# Mutating a minibinder against DNA-deoxyinosine glycosylase

The target is DNA-deoxyinosine glycosylase from Pygmaiobacter massiliensis.

Target sequence: MAQAEQVAHPLAPVYDKNSKVLILGTMPSPASRKAGFYYMHPQNRFWKVICTILNEPLPDTIEEKRDLLLRRGIALWDTLASCEIEGAADAAIKCPVPNDFGPILETASLRAMFTTGKKAYQLYTKHCAETCGIPALLLPSSSPANCAVKFDALCDAYGAILPYLDAPKEREE

Starting binder: NKRERERQMLIEEFAFLIKEFKNVLKVIHKFLTGVSVDEDDEYNQDHTAEEVLEIIRNFIKSVEYYLKQLIEFLAQ

Predicted structure:
């Protein structure tokens, strides 16, 4: 019989002083937790979408992914530091404990905050938005569970982050 | 312990796979009937036969990913 299990967020946020946009999910997937980085399920479209809208080559390694984010002014984290998840049936997030965004907000001058998926949006709005003083803008989930949303529709939606980013620096040859 | 953490992760992975499959089925249903199962805007898009095939192929890859994780767990 399935029982509620405590899940703690195991990944460090990705950010630095140059971060302009923070993108939040709810909690990293099992694949991402195993891999030790964000959006690592093989069928997750996040990296393809981000690289497409930024006109950047798709990175192969975690270090290249981290470098891309920081260079382009994108921070990553999730809404929850921990929660309880009931078994398989009608899985619901229980006892949500939000992350403390203070360190990110003190370090980076964020221009916008986005959530991936409606659940992250609802949790951020309920538990975090007042404390952070920044409302989130909703992006569709890049998860393979959101397969009905076409790739170009995802790119159009994620393009909402672009006005908040600086122009890319000219690359050295 | 390590094995119990692995078991919990598998439970989450298969719950996720079930959710993914449910959404794949909604896309197939809409394609075959022209009628959405619910009012979620994410499932109101019309797909071509080629797009439905790609969604199915990607789902098969997800199944392979999770079954490999289960096989490794059972082989311990």
């Amino acid at each position: 019989m399935a029982q509620a299990e405590q899940v703690a967020h195991p990944l460090a946020p990705v950010y630095d002083k140059n971060s302009k946009v923070l993108i939040l999910g709810t909690m990293p997937s099992p694949a991402s937790r195993k891999a030790g980085f964000y959006y690592m399920h093989p069928q997750n479209r996040f990296w393809k979408v981000i690289c497409t809208i930024l006109n950047e080559p798709l990175p192969d390694t975690i270090e290249e992914k981290r470098d891309l984010l920081l260079r382009r002014g994108i921070a990553l984290w999730d809404t929850l530091a921990s929660c309880e998840i009931e078994g398989a049936a009608d899985a619901a997030i229980k006892c949500p404990v939000p992350n403390d965004f203070g360190p990110i907000l003190e370090t980076a001058s964020l221009r916008a905050m986005f959530t991936t998926g409606k659940k992250a949006y609802q949790l951020y709005t309920k538990h975090c938005a007042e404390t952070c003083g920044i409302p989130a803008l909703l992006l569709p989930s890049s998860s393979p569970a959101n397969c009905a949303v076409k790739f170009d529709a995802l790119c159009d939606a994620y393009g909402a982050i672009l006005p908040y980013l600086d122009a890319p620096k000219e690359r050295e040859e | 312990n390590k094995r119990e953490r692995e078991r919990q992760m598998l439970i989450e992975e298969f719950a996720f796979l079930i959710k993914e499959f449910k959404n794949v089925l909604k896309v197939i249903h809409k394609f075959l009937t022209g009628v959405s199962v619910d009012e979620d805007d994410e499932y109101n898009q019309d797909h071509t036969a080629e797009e439905v095939l790609e969604i199915i192929r990607n789902f098969i890859k997800s199944v392979e990913y999770y079954l490999k994780q289960l096989i490794e767990f059972l082989a311990q």

None of these binders has been made or tested; all structures and binding effects are predictions.

## Trial 1: E13A

The starting binder is the first template, the design to beat. Does E13A leave binding increased, decreased or unchanged?

Prediction: Decreased. In binder helix 1, E13 lies against target P30 and forms a salt bridge with target K34. Alanine keeps only the proline contact, and binder Y66 and Q69 lose hydrogen bonds. Negative charge near K34 probably helps, and E13 stays.

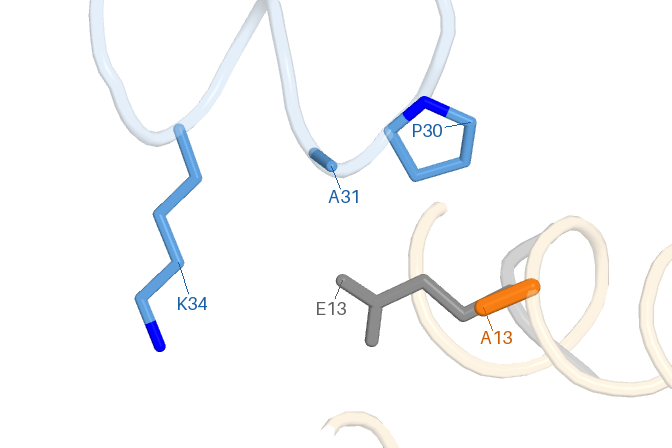
E13A, with the old side chain in gray, the new in orange, and target P30, A31 and K34 in blue. In every panel, a dashed line is a polar contact in that particular model; the description keeps to bonds found in a majority of the models.

## Trial 2: D40Q

Which binds more tightly, the D40Q variant or the template?

Prediction: Neither; they look equivalent. This binder loop position makes no lasting target contact with either side chain, which may be why its charge matters little. The template stands.

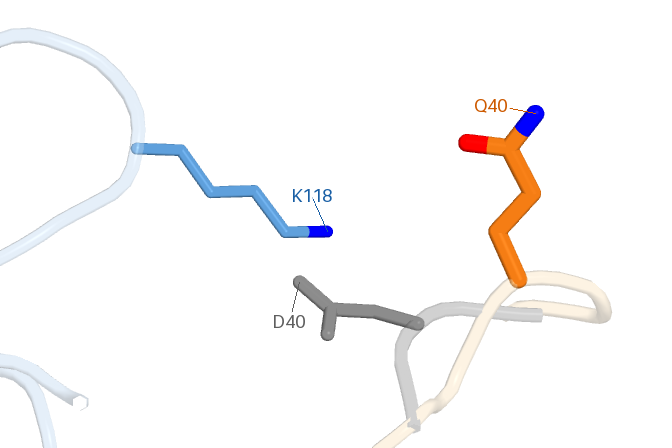
D40Q, shown with target K118.

## Trial 3: E42D and Y43I

What do E42D and Y43I do to binding?

Prediction: Nothing notable. In the binder loop, aspartate loses E42's faint contact with target A148 and V149, while isoleucine only grazes A148, where Y43 rested. These contacts seem to contribute little, and neither mutation is kept.

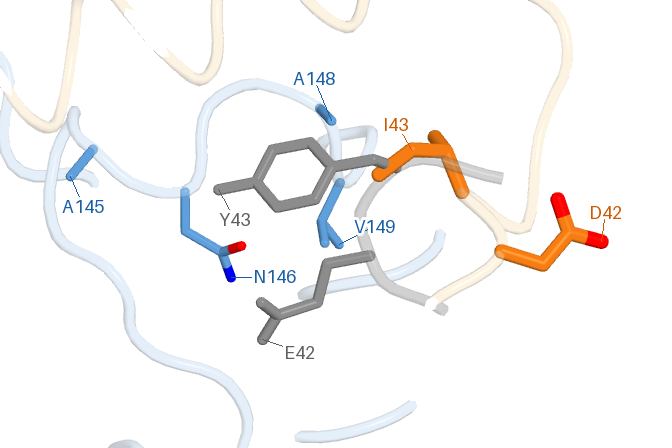
Y43I and E42D with target A145, N146, A148 and V149.

## Trial 4: Q45M and I55W

Do Q45M and I55W make a better or a worse binder?

Prediction: A far worse binder. Binder loop residue Q45 hydrogen-bonds to the backbone of target K150, and I55 in helix 2 sits against target C147. Methionine cannot replace that bond and tryptophan may be too bulky, but the variant cannot be placed reliably, so the cause is uncertain. Both are dropped.

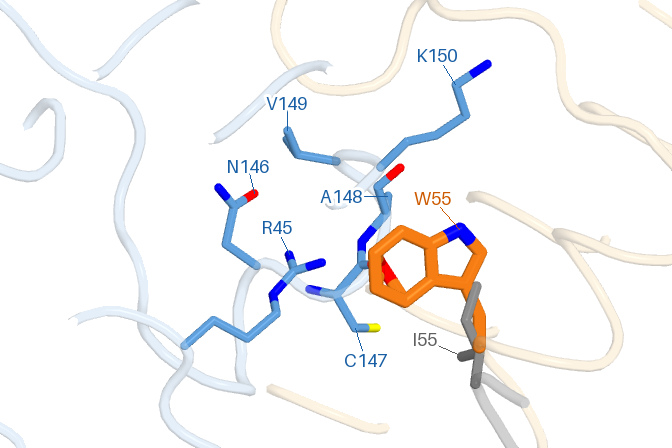
I55W with target R45 and N146 through K150.

## Trial 5: E12N and Y65M

Is binding increased, decreased or unchanged by E12N and Y65M?

Prediction: Decreased. Binder E12 in helix 1 touches target P30 and pairs with target R33, while Y65 in helix 2 covers target A31 and P42. Losing the charge or the ring could hurt, though the variant's position is too uncertain to tell. The template stays.

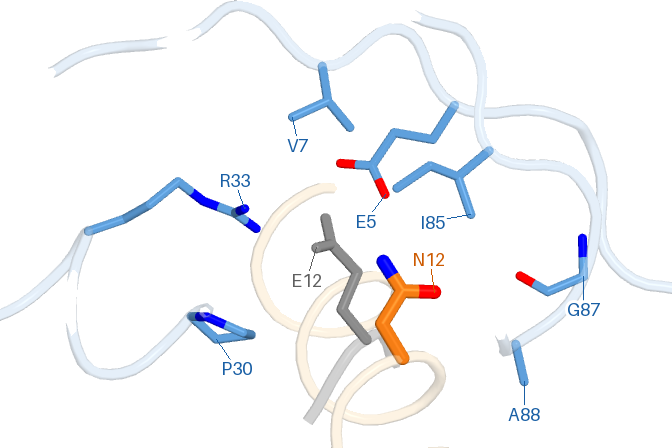
E12N with target P30, R33 and I85.

## Trial 6: F16E

Which binds more tightly, the F16E variant or the template?

Prediction: The F16E variant, by a wide margin. In binder helix 1, phenylalanine presses against target S143, P144 and A145, whereas glutamate just brushes S143 and A145. Contacts alone do not explain the gain; perhaps a flexible acidic side chain is easier to accommodate than the ring. This variant becomes the template.

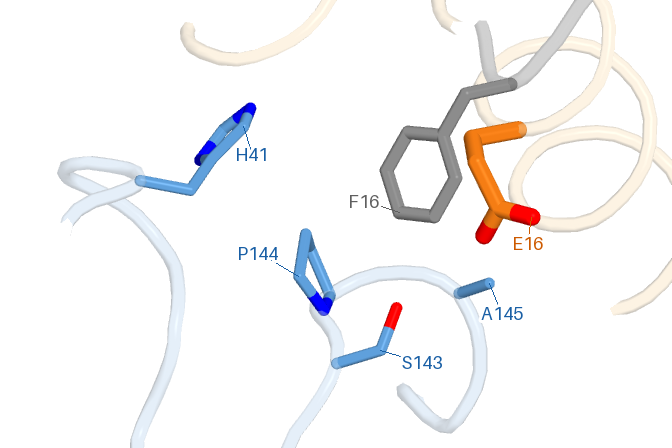
F16E with target H41, S143, P144 and A145.

## Trial 7: E20Q and T48S

What do E20Q and T48S do to binding?

Prediction: They strengthen it. Binder position 20 in helix 1 still meets target P144 and A145, and loop position 48 stays off the interface. Target K34 switches its salt bridge from binder E13 to E72. A neutral amide may cost less than a charge against proline and alanine, but neither mutation is tried alone. Both carry forward.

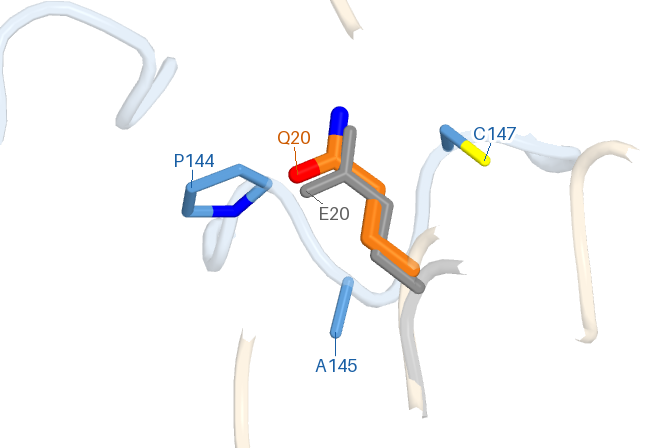
E20Q with target P144, A145 and C147.

## Trial 8: A15V and Q69E

Would you expect a better or a worse binder from A15V and Q69E?

Prediction: Neither; it stays comparable. Valine in binder helix 1 reaches target A89 as well as A88. In helix 2, glutamate turns a hydrogen bond with target K34 into a salt bridge, whose benefit may be offset by shedding water. Neither is adopted.

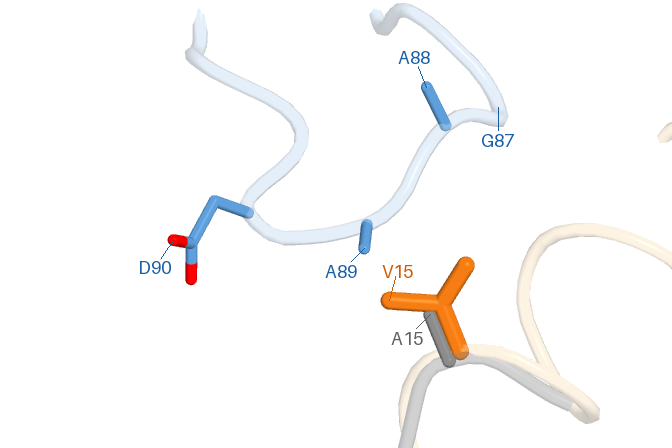
A15V with target G87, A88, A89 and D90.

## Trial 9: Q8L

Does Q8L leave binding increased, decreased or unchanged?

Prediction: Unchanged. Leucine in binder helix 1 keeps the contact with target E5 but loses glutamine's hydrogen bond to the target G87 backbone. That bond appears dispensable. The template retains Q8.

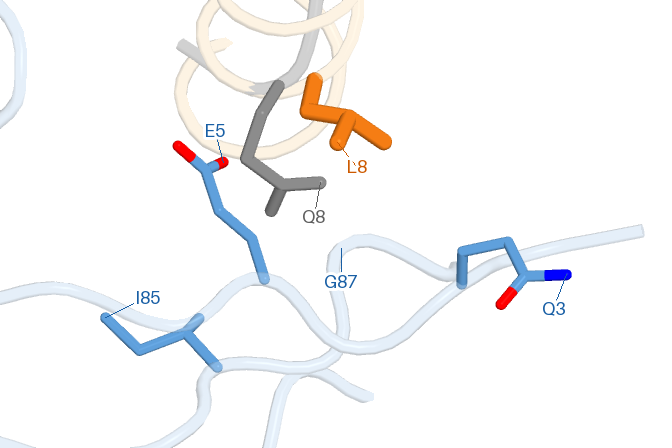
Q8L with target Q3, E5, I85 and G87.

## Trial 10: E16R and N58Y

Which binds more tightly, the variant with E16R and N58Y or the template?

Prediction: The template, which stays. Binder E16 sits near like-charged target D90, while arginine meets target S29 and P30. In helix 2, N58 only skims target Q43; tyrosine hydrogen-bonds with it and reaches target P144 and C147. However, binder K61, Y65 and E72 lose contacts with target Q43, A31 and K34 respectively, possibly outweighing those gains.

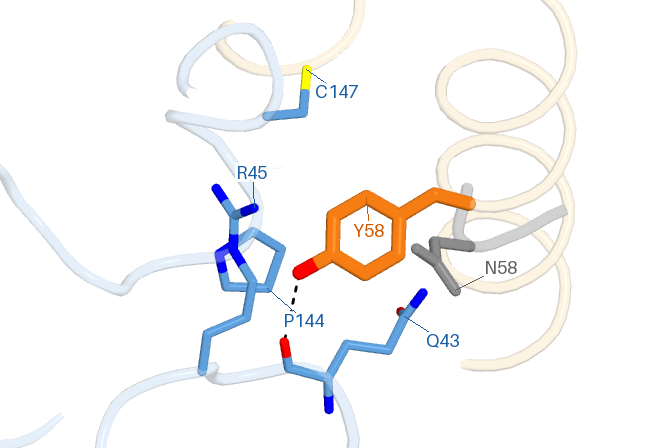
N58Y with target Q43, R45, P144 and C147.

## Trial 11: K19R and S62V

What do K19R and S62V do to binding?

Prediction: They weaken it greatly. Binder position 19 in helix 1 remains marginal beside target A145. In helix 2, valine presses on target H41 and Q43, which serine only grazed, and binder K61 loses Q43. Crowding by the branched side chain is plausible, but arginine may contribute too. Both are discarded.

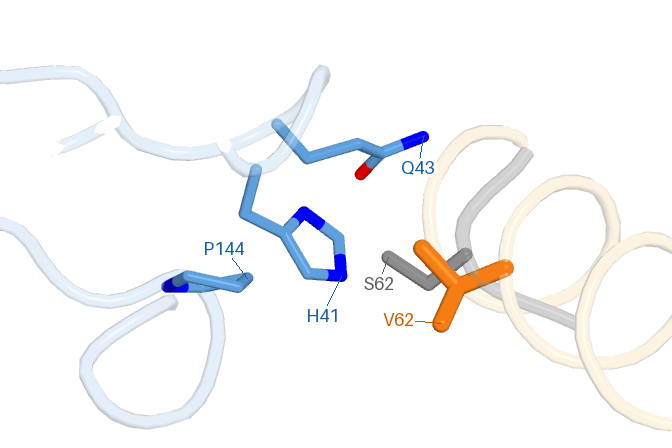
S62V with target H41, Q43 and P144.

## Trial 12: E13D and H47Y

Do E13D and H47Y make a better or a worse binder?

Prediction: A better binder. Binder D13 keeps the charge and the target P30 contact but loses a hydrogen bond to the target A31 backbone. In the loop, tyrosine preserves histidine's contacts with target A148 and K150, including the bond to A148's backbone. Binder Y66 regains its bond to target H41, which may help, though the credit cannot be divided. Both join the template.

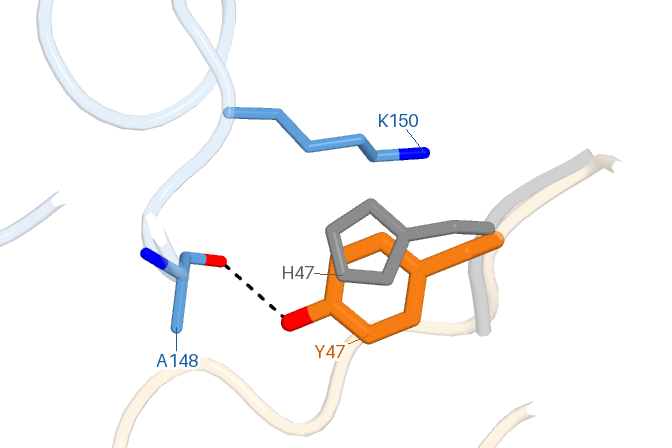
H47Y with target A148 and K150.

## Trial 13: Q45F

Is binding increased, decreased or unchanged by Q45F?

Prediction: Unchanged. This binder loop residue gives up its hydrogen bond to the target K150 backbone and spreads over target A148, V149, K150 and A153. The nonpolar contact may compensate for the bond and for contacts lost by binder Y43 and Y47. Q45 remains.

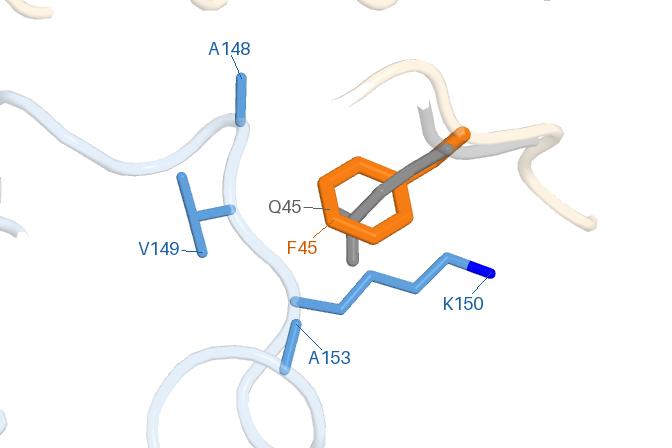
Q45F with target A148, V149, K150 and A153.

## Trial 14: D13I and Y47W

Which binds more tightly, the variant with D13I and Y47W or the template?

Prediction: The template, by far. The binder sits differently: position 13 moves from target P30 to Y164, and position 47 from target A148 and K150 to K118. Removing the acid, enlarging the ring or both may undermine the original arrangement. Neither is kept.

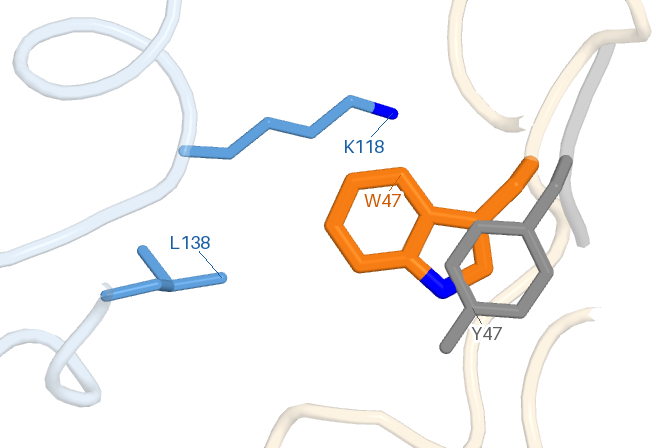
Y47W with target K118 and L138, the old binder overlaid on the new pose.

## Trial 15: E12D and Q20F

What do E12D and Q20F do to binding?

Prediction: They weaken it. In binder helix 1, aspartate keeps the salt bridge with target R33 but no longer reaches target I85. Phenylalanine adds target C147 to P144 and A145. Shorter reach or added bulk could be responsible, and the template stands.

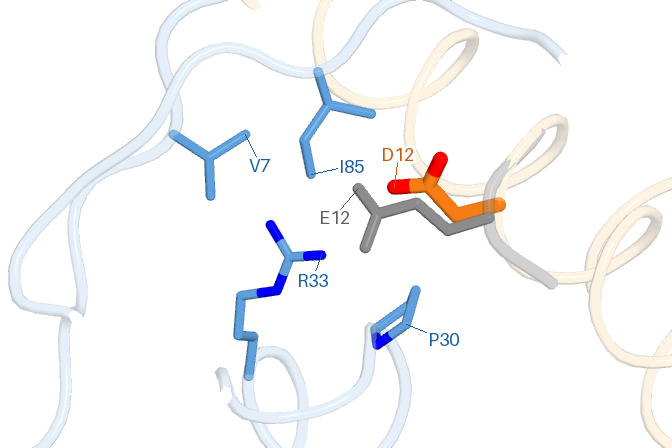
E12D with target V7, P30, R33 and I85.

## Trial 16: R7Q and N58E

Would you expect a better or a worse binder from R7Q and N58E?

Prediction: Neither; it stays comparable. Binder helix 1 loses a faint contact with target A2, while E58 in helix 2 gains a hydrogen bond to target Q43. That bond may simply replace one with water. Neither is adopted.

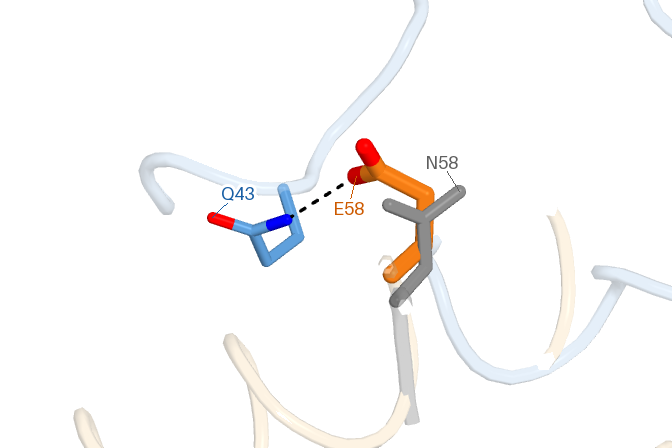
N58E with target Q43.

## The resulting design

The best design comes from trial 12 and carries E13D, F16E, E20Q, H47Y and T48S. It is predicted to bind far better than the starting binder.

Final sequence: NKRERERQMLIEDFAELIKQFKNVLKVIHKFLTGVSVDEDDEYNQDYSAEEVLEIIRNFIKSVEYYLKQLIEFLAQ

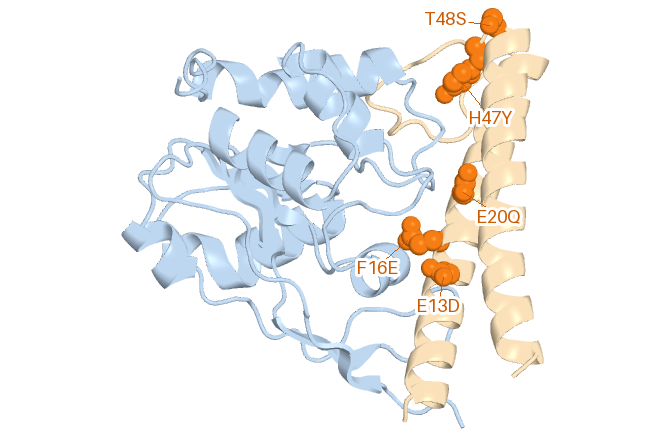
The final complex, with the target pale blue, the binder pale orange and the mutated side chains as orange spheres.

## What this target wants

Along binder helix 1, the predictions favor acidic residues at 12 and 13 beside target P30, with E12 reaching target R33. Glutamate in place of phenylalanine at 16 is the only gain traced to a single mutation. Neutral Q20 appears to suit target P144 and A145.

In the binder loop, they favor Y47 against target A148 and K150, while position 45 accepts glutamine or phenylalanine. In helix 2, the best model keeps acidic E51 on target K150, aliphatic I55 on target C147, a small S62, and aromatic Y65 and Y66 beside target H41.

The predictions argue against nonpolar residues at binder position 13. More tentatively, since these changes come paired, they disfavor shortening E12, arginine at 16 or 19, methionine at 65, and extra bulk at 20, 55, 58 or 62, or beyond tyrosine at 47. Added contacts alone are a poor guide to predicted binding.